The target was a bacterial DinB family protein.

Target sequence: MIRESLKELYTRDLEKVEKEINAFENESELWDLSGNITNTPGNLVMHIAGNLLHFFGAVLGQTGYVREREIEFNGRLRKDELLAEIARTKKDVLDTLDRLSDEDLQADYPLEVFGKKMKTGFFLINLHGHLNYHLGQINYCRRILSA

Starting minibinder: SPLNRPLTPEEKAEVFAAAKAVYLEFVEVIGYGDPDYFAMFDLFGELEYYLSPEGMKQSALSKHDKPMTLEEALETLAKMEELLARKKAEAAQ

The predicted pose of the binder on its target:
Amino acid sequence: MIRESLKELYTRDLEKVEKEINAFENESELWDLSGNITNTPGNLVMHIAGNLLHFFGAVLGQTGYVREREIEFNGRLRKDELLAEIARTKKDVLDTLDRLSDEDLQADYPLEVFGKKMKTGFFLINLHGHLNYHLGQINYCRRILSA
Amino acid sequence: SPLNRPLTPEEKAEVFAAAKAVYLEFVEVIGYGDPDYFAMFDLFGELEYYLSPEGMKQSALSKHDKPMTLEEALETLAKMEELLARKKAEAAQ
């Protein structure tokens, strides 16, 4: 039950990220730093991908992914490369969820993150909130820049 | 800057412990339902990646990450402290 809901919601919302990337009429706007914001929309996309590839893929899926925070926040990618990153992230999240049992979701997340133990299922739901937090930032930044 | 240098192991432990205390206080006093929770989440996540024992295992494997300087660590910790203080002041009004 919870695993299938996570699969549906992560798929839906990572597809929203893809739609946002494609909705930038000028690719350069993905990399605009305007006003008092500290992260470009493109870097937020890369951060979403790095976060999920790490916490799903590397930690739970044992994919061997090595997170590159410098690249997430200071790197640049072409639009097609950003879309490829999100596609990889979707596959990784779904593959990882397919490998988790209900017992795995009710167990403590394998690493102590954020200063305490959390149930894996709770943490993955929390990460969905983090995805949507940044999705909202990307959406509003795009709408402001297109004005 | 004299702080533009890598942290010592002792400094990593001290800064991470301080960051953890700030994060846990935010969750306890302000709550993870606050609109700024994920800003705090990301600030702490950066310090965890570079300074915690588990995070350091991951960051040591990175091909592109640079060692975090003491200055950068203290600046990130200060942002966490400032955010917590601001939210506490807002809640008191």

All structures and outcomes here came from a structure prediction model, not from experiments, and real binding may differ.

The first mutant carried p.Phe41Ile, in the binder's second helix, where the phenylalanine lay against the target's Phe114 and His130. It was inferior to the starting design by the score. Ile41 still reached Phe114 but no longer His130, and two hydrogen bonds elsewhere disappeared. The shorter, branched side chain probably could not span both target rings, and the starting design remained the template.

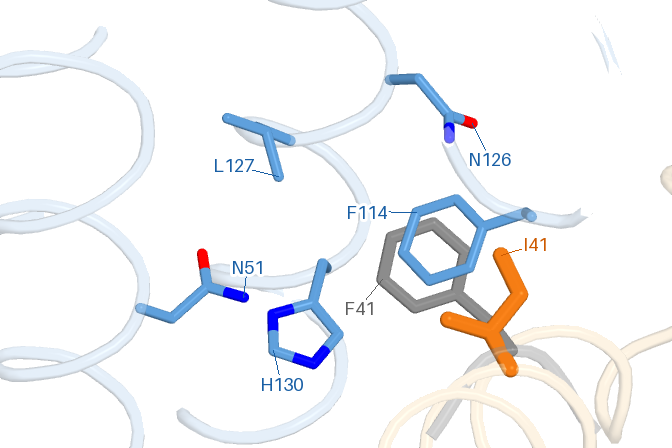
The binder's p.Phe41Ile site near target Phe114 and His130, with the old side chain in gray, the new one in orange and target residues in blue. In every panel, a dashed line is a polar contact in that particular model; the text counts only contacts that most of the models share.

Next came p.Phe38Arg/p.Glu54Phe/p.Lys63Glu/p.Asp65Asn. Phe38 rested on target Gly129, His130 and Tyr133, and Glu54 on target Leu111, while the loop residues Lys63 and Asp65 hydrogen-bonded to the target's Glu68–Glu70 stretch. By the model, this mutant was far less likely to bind. It could not be placed on the target with confidence. Putting a charge where a ring had been packed is one plausible cause, but the four substitutions could not be separated.

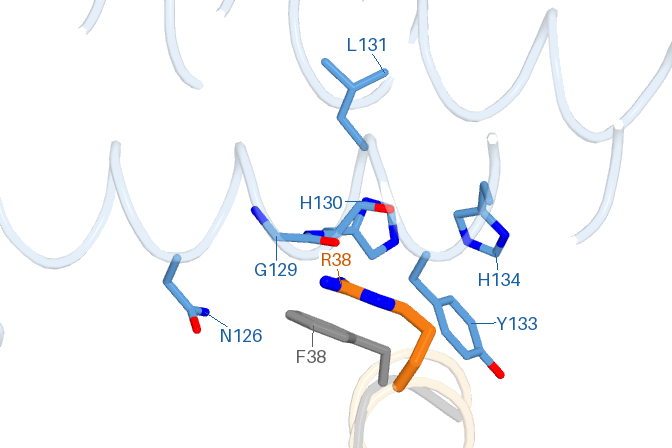
The p.Phe38Arg site with target Gly129, His130 and Tyr133, the mutant overlaid on the template's pose.

The substitution p.Asp65Ser altered a loop aspartate that hydrogen-bonded to the backbone of target Arg69 and Glu70 but also sat close to the like-charged Glu68. This mutant was superior by the score and became the template. Ser65 only grazed Glu68 and Glu70, while the binder's Asp42 gained packing against target His47 and a backbone hydrogen bond to Arg69. Relief from charge repulsion probably outweighed the bonds given up.

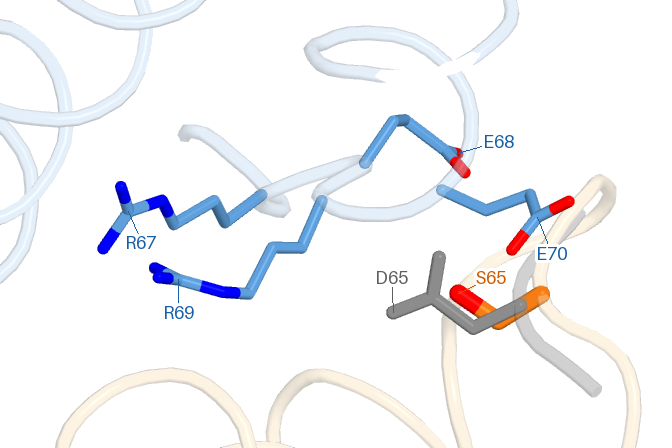
The p.Asp65Ser site beside target Arg67, Glu68, Arg69 and Glu70.

In the same loop, p.Ser62Lys replaced a serine that hydrogen-bonded to target Glu68. The model judged the mutant less likely to bind than the template. Lys62 lay along target Val66, Arg67 and Glu68 and bonded to the Arg67 backbone, but the binder's Gln58, Lys63 and His64 each lost a contact. The long side chain may have gained its place at its neighbors' expense.

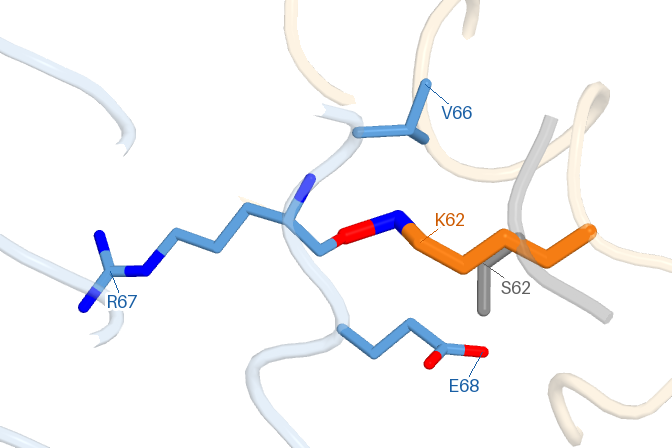
The p.Ser62Lys site with target Val66, Arg67 and Glu68.

Two residues along, p.His64Tyr changed a histidine that touched target Glu68 and Ile71 and bonded to Glu68 through its own backbone. The mutant was about level with the template by the score and was not kept. Tyr64 made the same contacts, which suggested that either ring could serve. A backbone hydrogen bond, after all, needs no particular side chain.

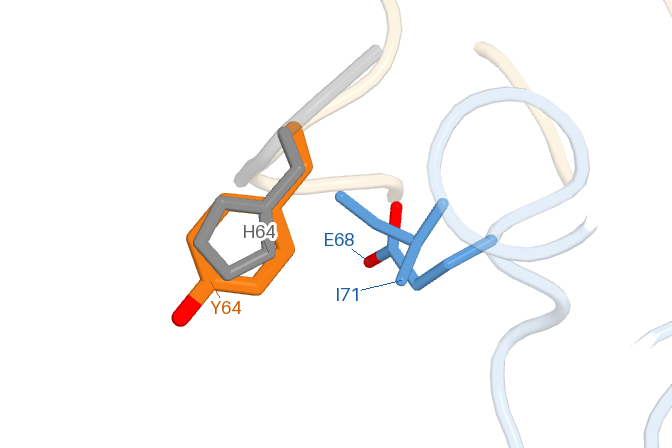
The p.His64Tyr site next to target Glu68 and Ile71.

The pair p.Lys12Ala/p.Glu75Lys fell in the binder's first and fourth helices, at positions with no lasting contact with the target. This mutant was more likely to bind, by the model, and became the template. Neither new residue engaged the target, yet the binder's Tyr37 gained a hydrogen bond to target Asn126, Phe41 reached Leu127 and Glu48 reached Val113. A small shift in the binder's helices might have been responsible, but the contacts gave no direct explanation.

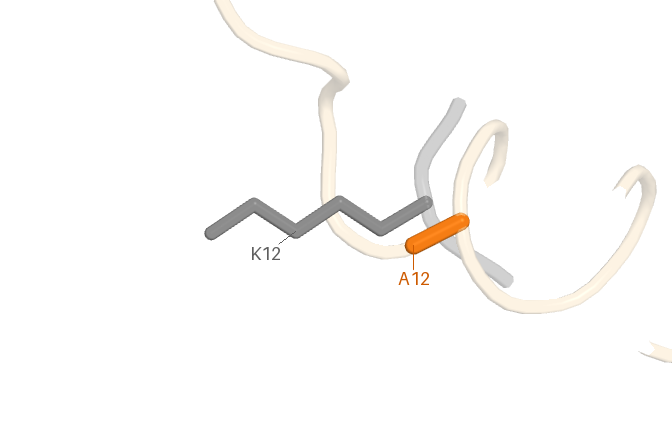
The p.Lys12Ala site, with no target residue near enough to draw.

With p.Phe38Leu/p.Asp42Asn, two residues a turn apart on the second helix changed. Phe38 covered target Asn126, Gly129, His130 and Tyr133, and Asp42 hydrogen-bonded to three target histidines, His47, His130 and His134. By the score, the mutant was far inferior. Leu38 kept only His130 and Tyr133, and Asn42 lost both the bond to His47 and the backbone bond to Arg69. Leucine offers less flat surface than a ring, and a neutral amide may suit a histidine cluster less well than a carboxylate, so either could have contributed.

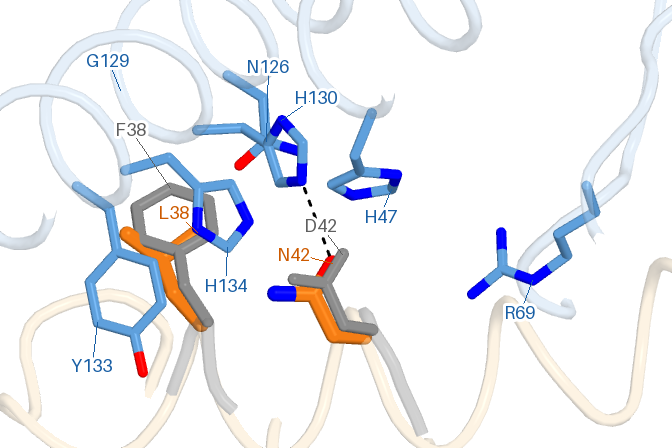
The p.Phe38Leu/p.Asp42Asn sites with target His47, Asn126, His130, Tyr133 and His134.

The mutant p.Leu24Val/p.Pro35Trp/p.Phe41Leu/p.Asp42Leu involved both the rim and the center of the interface. Leu24 brushed target Phe114–Lys116 and Pro35 brushed Tyr133, whereas Phe41 lay on Phe114, Leu127 and His130 and Asp42 held the three histidines. It was much less likely to bind, by the model. Val24 lost touch, Trp35 settled on Tyr133, and Leu41 retained only Phe114, as isoleucine had. Leu42 met target His47 and Phe73, but its hydrocarbon side chain could not hydrogen-bond to the histidines, probably a major part of the cost.

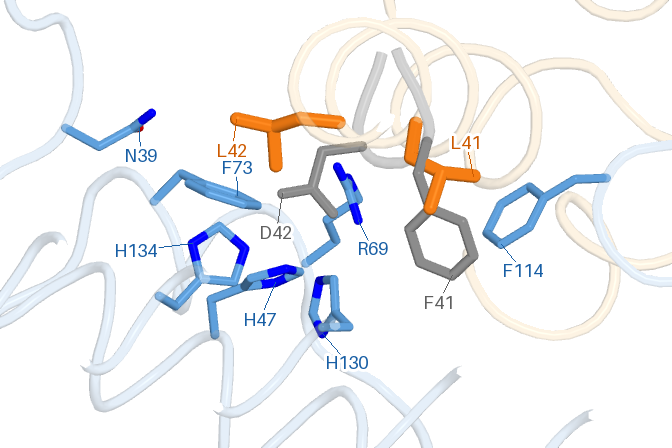
The p.Phe41Leu/p.Asp42Leu sites with target His47, Phe73, Phe114, His130 and His134.

In p.Ala13Glu/p.Ile30Phe/p.Phe44Ile/p.Ser62Glu, the first two positions had no stable target contact, Phe44 leaned on target Phe114, and Ser62 hydrogen-bonded to target Glu68. The combination was superior by the score, and all four substitutions passed into the template. Ile44 stayed on Phe114, while Glu13, Phe30 and Glu62 made no lasting contact, so the serine's bond was evidently dispensable. The binder's Lys20 and Glu48 now also packed against Phe114, and Tyr32 against Met118, though a few other contacts lapsed. A smaller residue at 44 may have let its neighbors close around Phe114, but it was never tested alone.

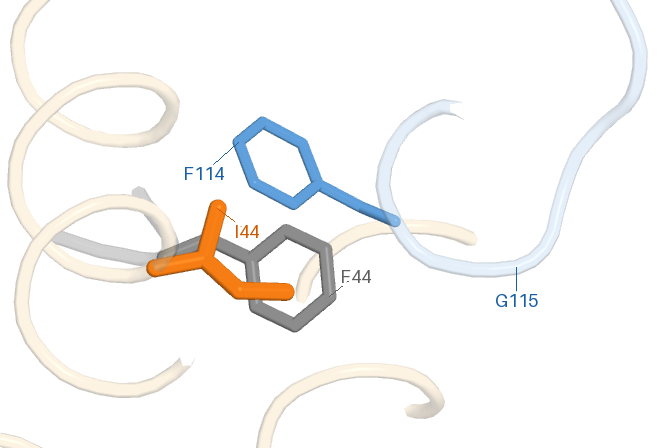
The p.Phe44Ile site beside target Phe114 and Gly115.

The substitutions p.Tyr37Leu/p.Phe41Gln/p.Asp42Asn/p.Tyr50Phe all lay in the second helix. Tyr37 and Tyr50 lightly touched target Asn126 and Glu70, respectively, Phe41 contacted Phe114, Phe123 and His130, and Asp42 bonded to the histidines. The model found this mutant far less likely to bind. No reliable arrangement of the complex emerged. Losing the ring at 41 and the charge at 42 together was a likely reason, in keeping with earlier mutants at those positions.

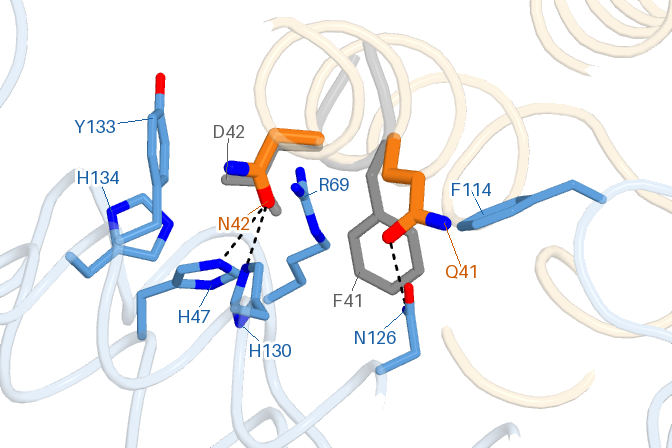
The p.Phe41Gln/p.Asp42Asn sites with target His47, Phe114, His130 and His134.

Then p.Ile44Met/p.His64Asn replaced the isoleucine on target Phe114 and a histidine that by now only skimmed target Glu70. The result was far inferior to the template by the score. Met44 still lay against Phe114, and Asn64 had no persistent contact. Methionine is more flexible than isoleucine and might have made a looser fit, but such small contact changes did not explain so large a drop.

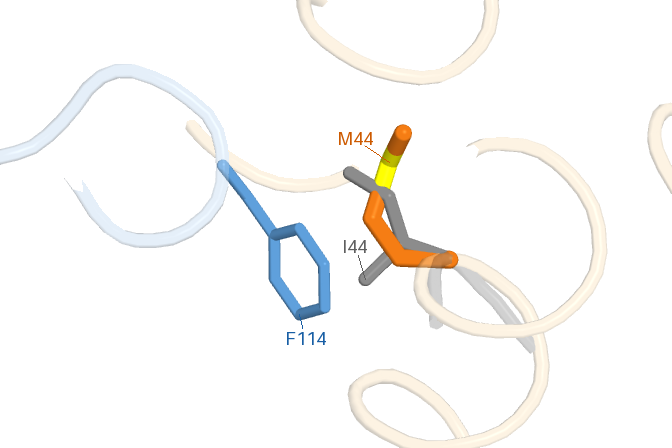
The p.Ile44Met site against target Phe114.

The single substitution p.Glu48Lys reversed the charge of a second-helix residue that packed against target Phe114. Binding became much less likely, by the model. Lys48 kept that contact, but the binder's Tyr49 lost its packing and hydrogen bond with target Glu70, and Leu24 came away from target Lys116. New contacts with Leu127, His130 and Arg67 did not compensate. The reversal may have nudged the binder into a poorer position, although the contacts at 48 itself did not show why.

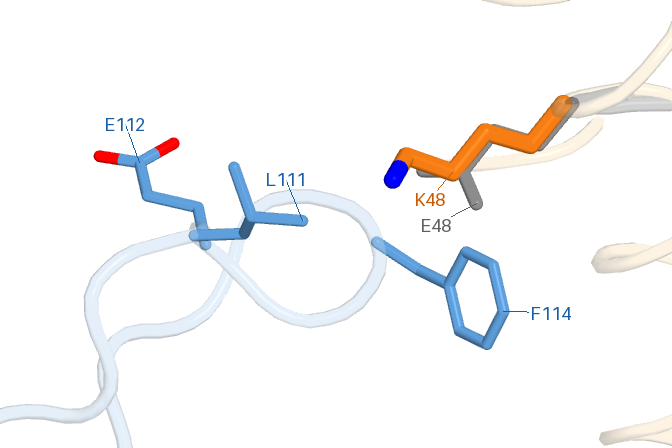
The p.Glu48Lys site near target Leu111, Glu112 and Phe114.

Two aromatic exchanges made up p.Tyr37Phe/p.Tyr49Trp. Tyr37 was in faint contact with target Asn126, while Tyr49 lay across target Glu68, Arg69 and Glu70, hydrogen-bonding to Glu70 and the Arg69 backbone. This mutant was inferior by the score. Phe37 behaved much as before, whereas Trp49 shifted its packing toward Arg67, keeping the bond to Glu70 but losing the one to Arg69. Tyrosine's size and hydroxyl probably fitted this stretch better, though a contribution from position 37 could not be excluded.

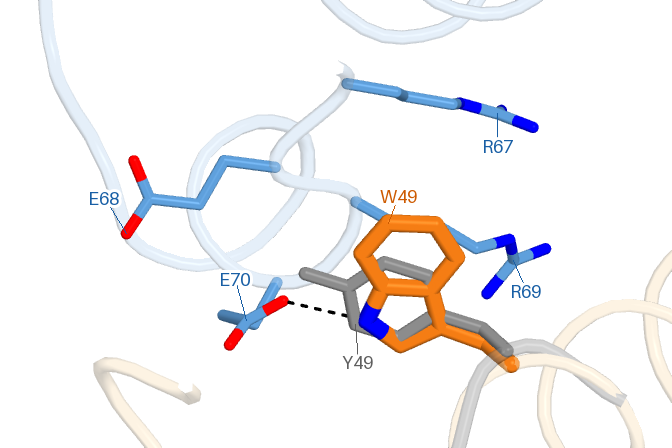
The p.Tyr49Trp site along target Arg67, Glu68, Arg69 and Glu70.

The mutant p.Tyr23Lys/p.Phe38Leu exchanged a first-helix tyrosine resting on target Phe114 and the phenylalanine spanning target Asn126, Gly129, His130 and Tyr133. By the model, it was far less likely to bind. Lys23 still touched Phe114, and Leu38 again fell short of Asn126. Both patches remained in contact, but flexible aliphatic chains presumably covered them less well than rings. How the loss divided between the two was unknown.

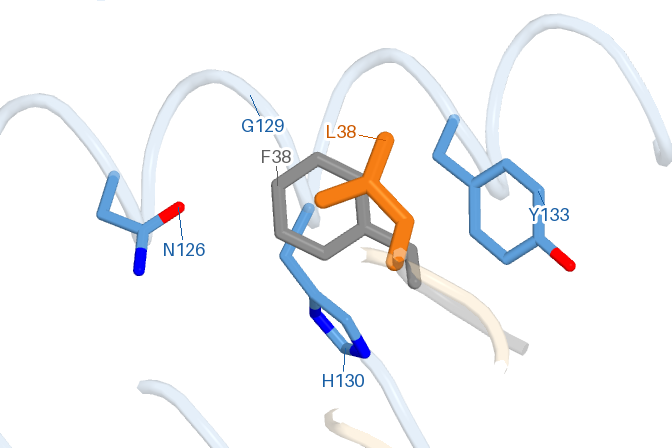
The p.Phe38Leu site with target Asn126, Gly129, His130 and Tyr133.

In the loop before the second helix, p.Pro35Lys replaced a proline that only just reached target Tyr133. The mutant was about as likely to bind as the template, by the model, and was not carried forward. Lys35 made no regular contact with the target, suggesting that this peripheral position contributed little.

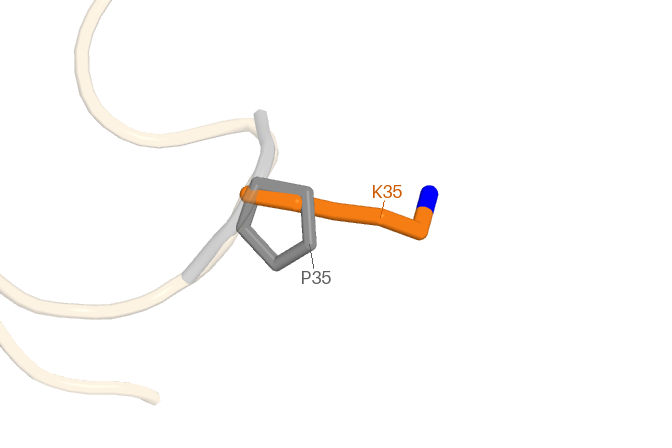
The p.Pro35Lys site, with no target residue close enough to show.

Position 38 changed on its own in p.Phe38Trp, where the phenylalanine sat on target Asn126, Gly129, His130 and Tyr133. The score made this mutant inferior to the template. Trp38 touched the same four residues, but the neighboring Phe41 lost its contact with target Phe123. Since the target's Gly129 has no side chain, it likely left a shallow seat on the helix that suited a single ring, and the bulkier indole may have eased the binder outward.

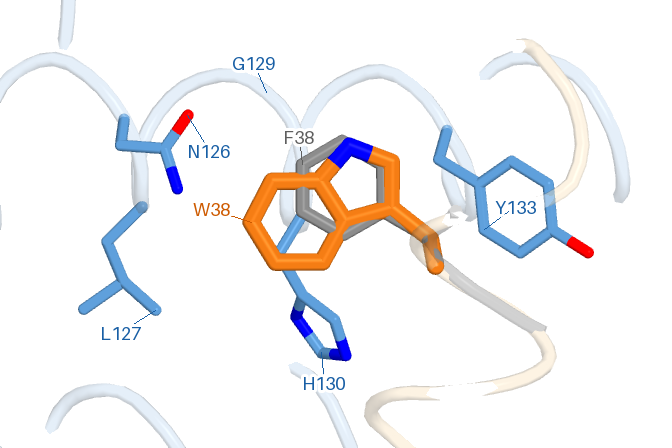
The p.Phe38Trp site over target Asn126, Gly129, His130 and Tyr133.

The set p.Phe38Tyr/p.Glu48Lys/p.His64Phe/p.Ser65His changed Phe38 on that same patch, Glu48 on target Phe114, and two loop residues at target Glu70, which His64 grazed and Ser65 bonded through its backbone. It was less likely to bind, by the model. Tyr38 kept its packing and added a hydrogen bond to the Asn126 backbone. Lys48 and Phe64 retained the old contacts, and His65 added packing on Glu70, from which the binder's Lys66 withdrew. The drop was smaller than with p.Glu48Lys alone, so the other substitutions may have partly offset it.

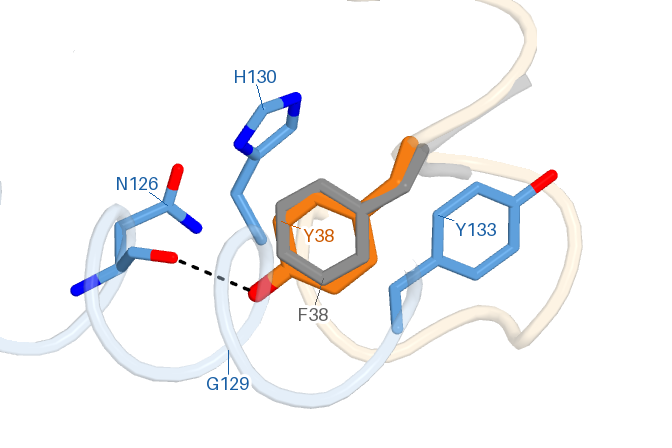
The p.Phe38Tyr site with target Asn126, Gly129, His130 and Tyr133.

In p.Tyr23Arg/p.Tyr37Gln/p.Glu48Phe/p.Tyr49Asp, Tyr23 and Glu48 had both rested on target Phe114, Tyr37 had brushed Asn126, and Tyr49 had covered Glu68–Glu70. This mutant was far inferior by the score. Arg23 stayed on Phe114, Gln37 hydrogen-bonded to Asn126, Phe48 moved to target Leu111 and Val113, and Asp49 formed a salt bridge with Arg69. However, the binder's Asp42 and Ser65 lost their backbone bonds to Arg69 and Glu70. The new polar pairs probably could not replace the broad packing of the tyrosines, though no one substitution could be singled out.

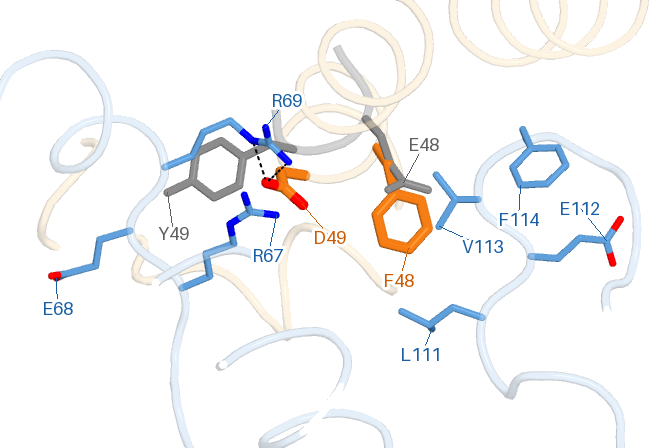
The p.Glu48Phe/p.Tyr49Asp sites with target Arg69, Leu111, Val113 and Phe114.

The best design overall therefore carried p.Lys12Ala/p.Ala13Glu/p.Ile30Phe/p.Phe44Ile/p.Ser62Glu/p.Asp65Ser/p.Glu75Lys. It was far superior to the starting design by the score, and its interface was predicted with confidence.

Final sequence: SPLNRPLTPEEAEEVFAAAKAVYLEFVEVFGYGDPDYFAMFDLIGELEYYLSPEGMKQSALEKHSKPMTLEEALKTLAKMEELLARKKAEAAQ

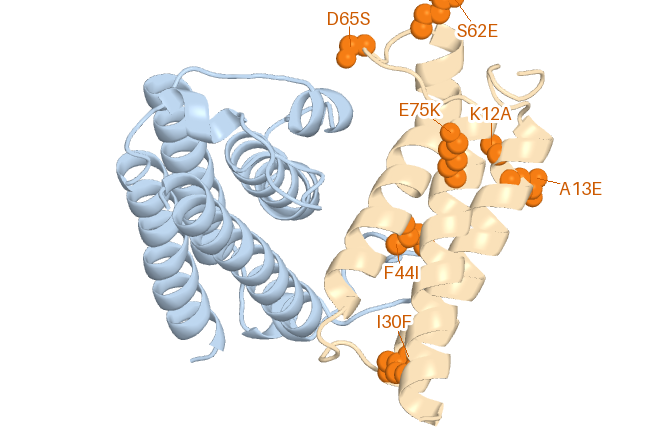
The whole final complex, with the target in pale blue, the binder in pale orange and the side chains that differ from the start as orange spheres.

Against this target, the predictions favored a binder anchored by its second helix. They preferred phenylalanine at 38, over the target's Gly129 and Tyr133, and at 41, bridging Phe114 and His130. Aspartate at 42 served the target's His47, His130 and His134, and every mutant that replaced it fared far worse, though it was never changed alone. The target's Phe114 was best surrounded by the binder's Lys20, Tyr23, Ile44 and Glu48, with Leu24 and Tyr32 covering nearby Lys116. Along the target's Glu68–Glu70 stretch, the model favored tyrosine at 49 and a small, neutral serine at 65, while positions 35 and 64 each tolerated a substitution.

The predictions argued against a smaller aliphatic residue at 41, tryptophan at 38, lysine at 48 or 62, and aspartate at 65 beside the target's Glu68. Mutants that gave up the rings at 23 or 38 also fared poorly, always alongside other changes. An added hydrogen bond or salt bridge was no guarantee of better predicted binding, and all the gains came with Phe38, Phe41, Asp42 and Tyr49 left in place.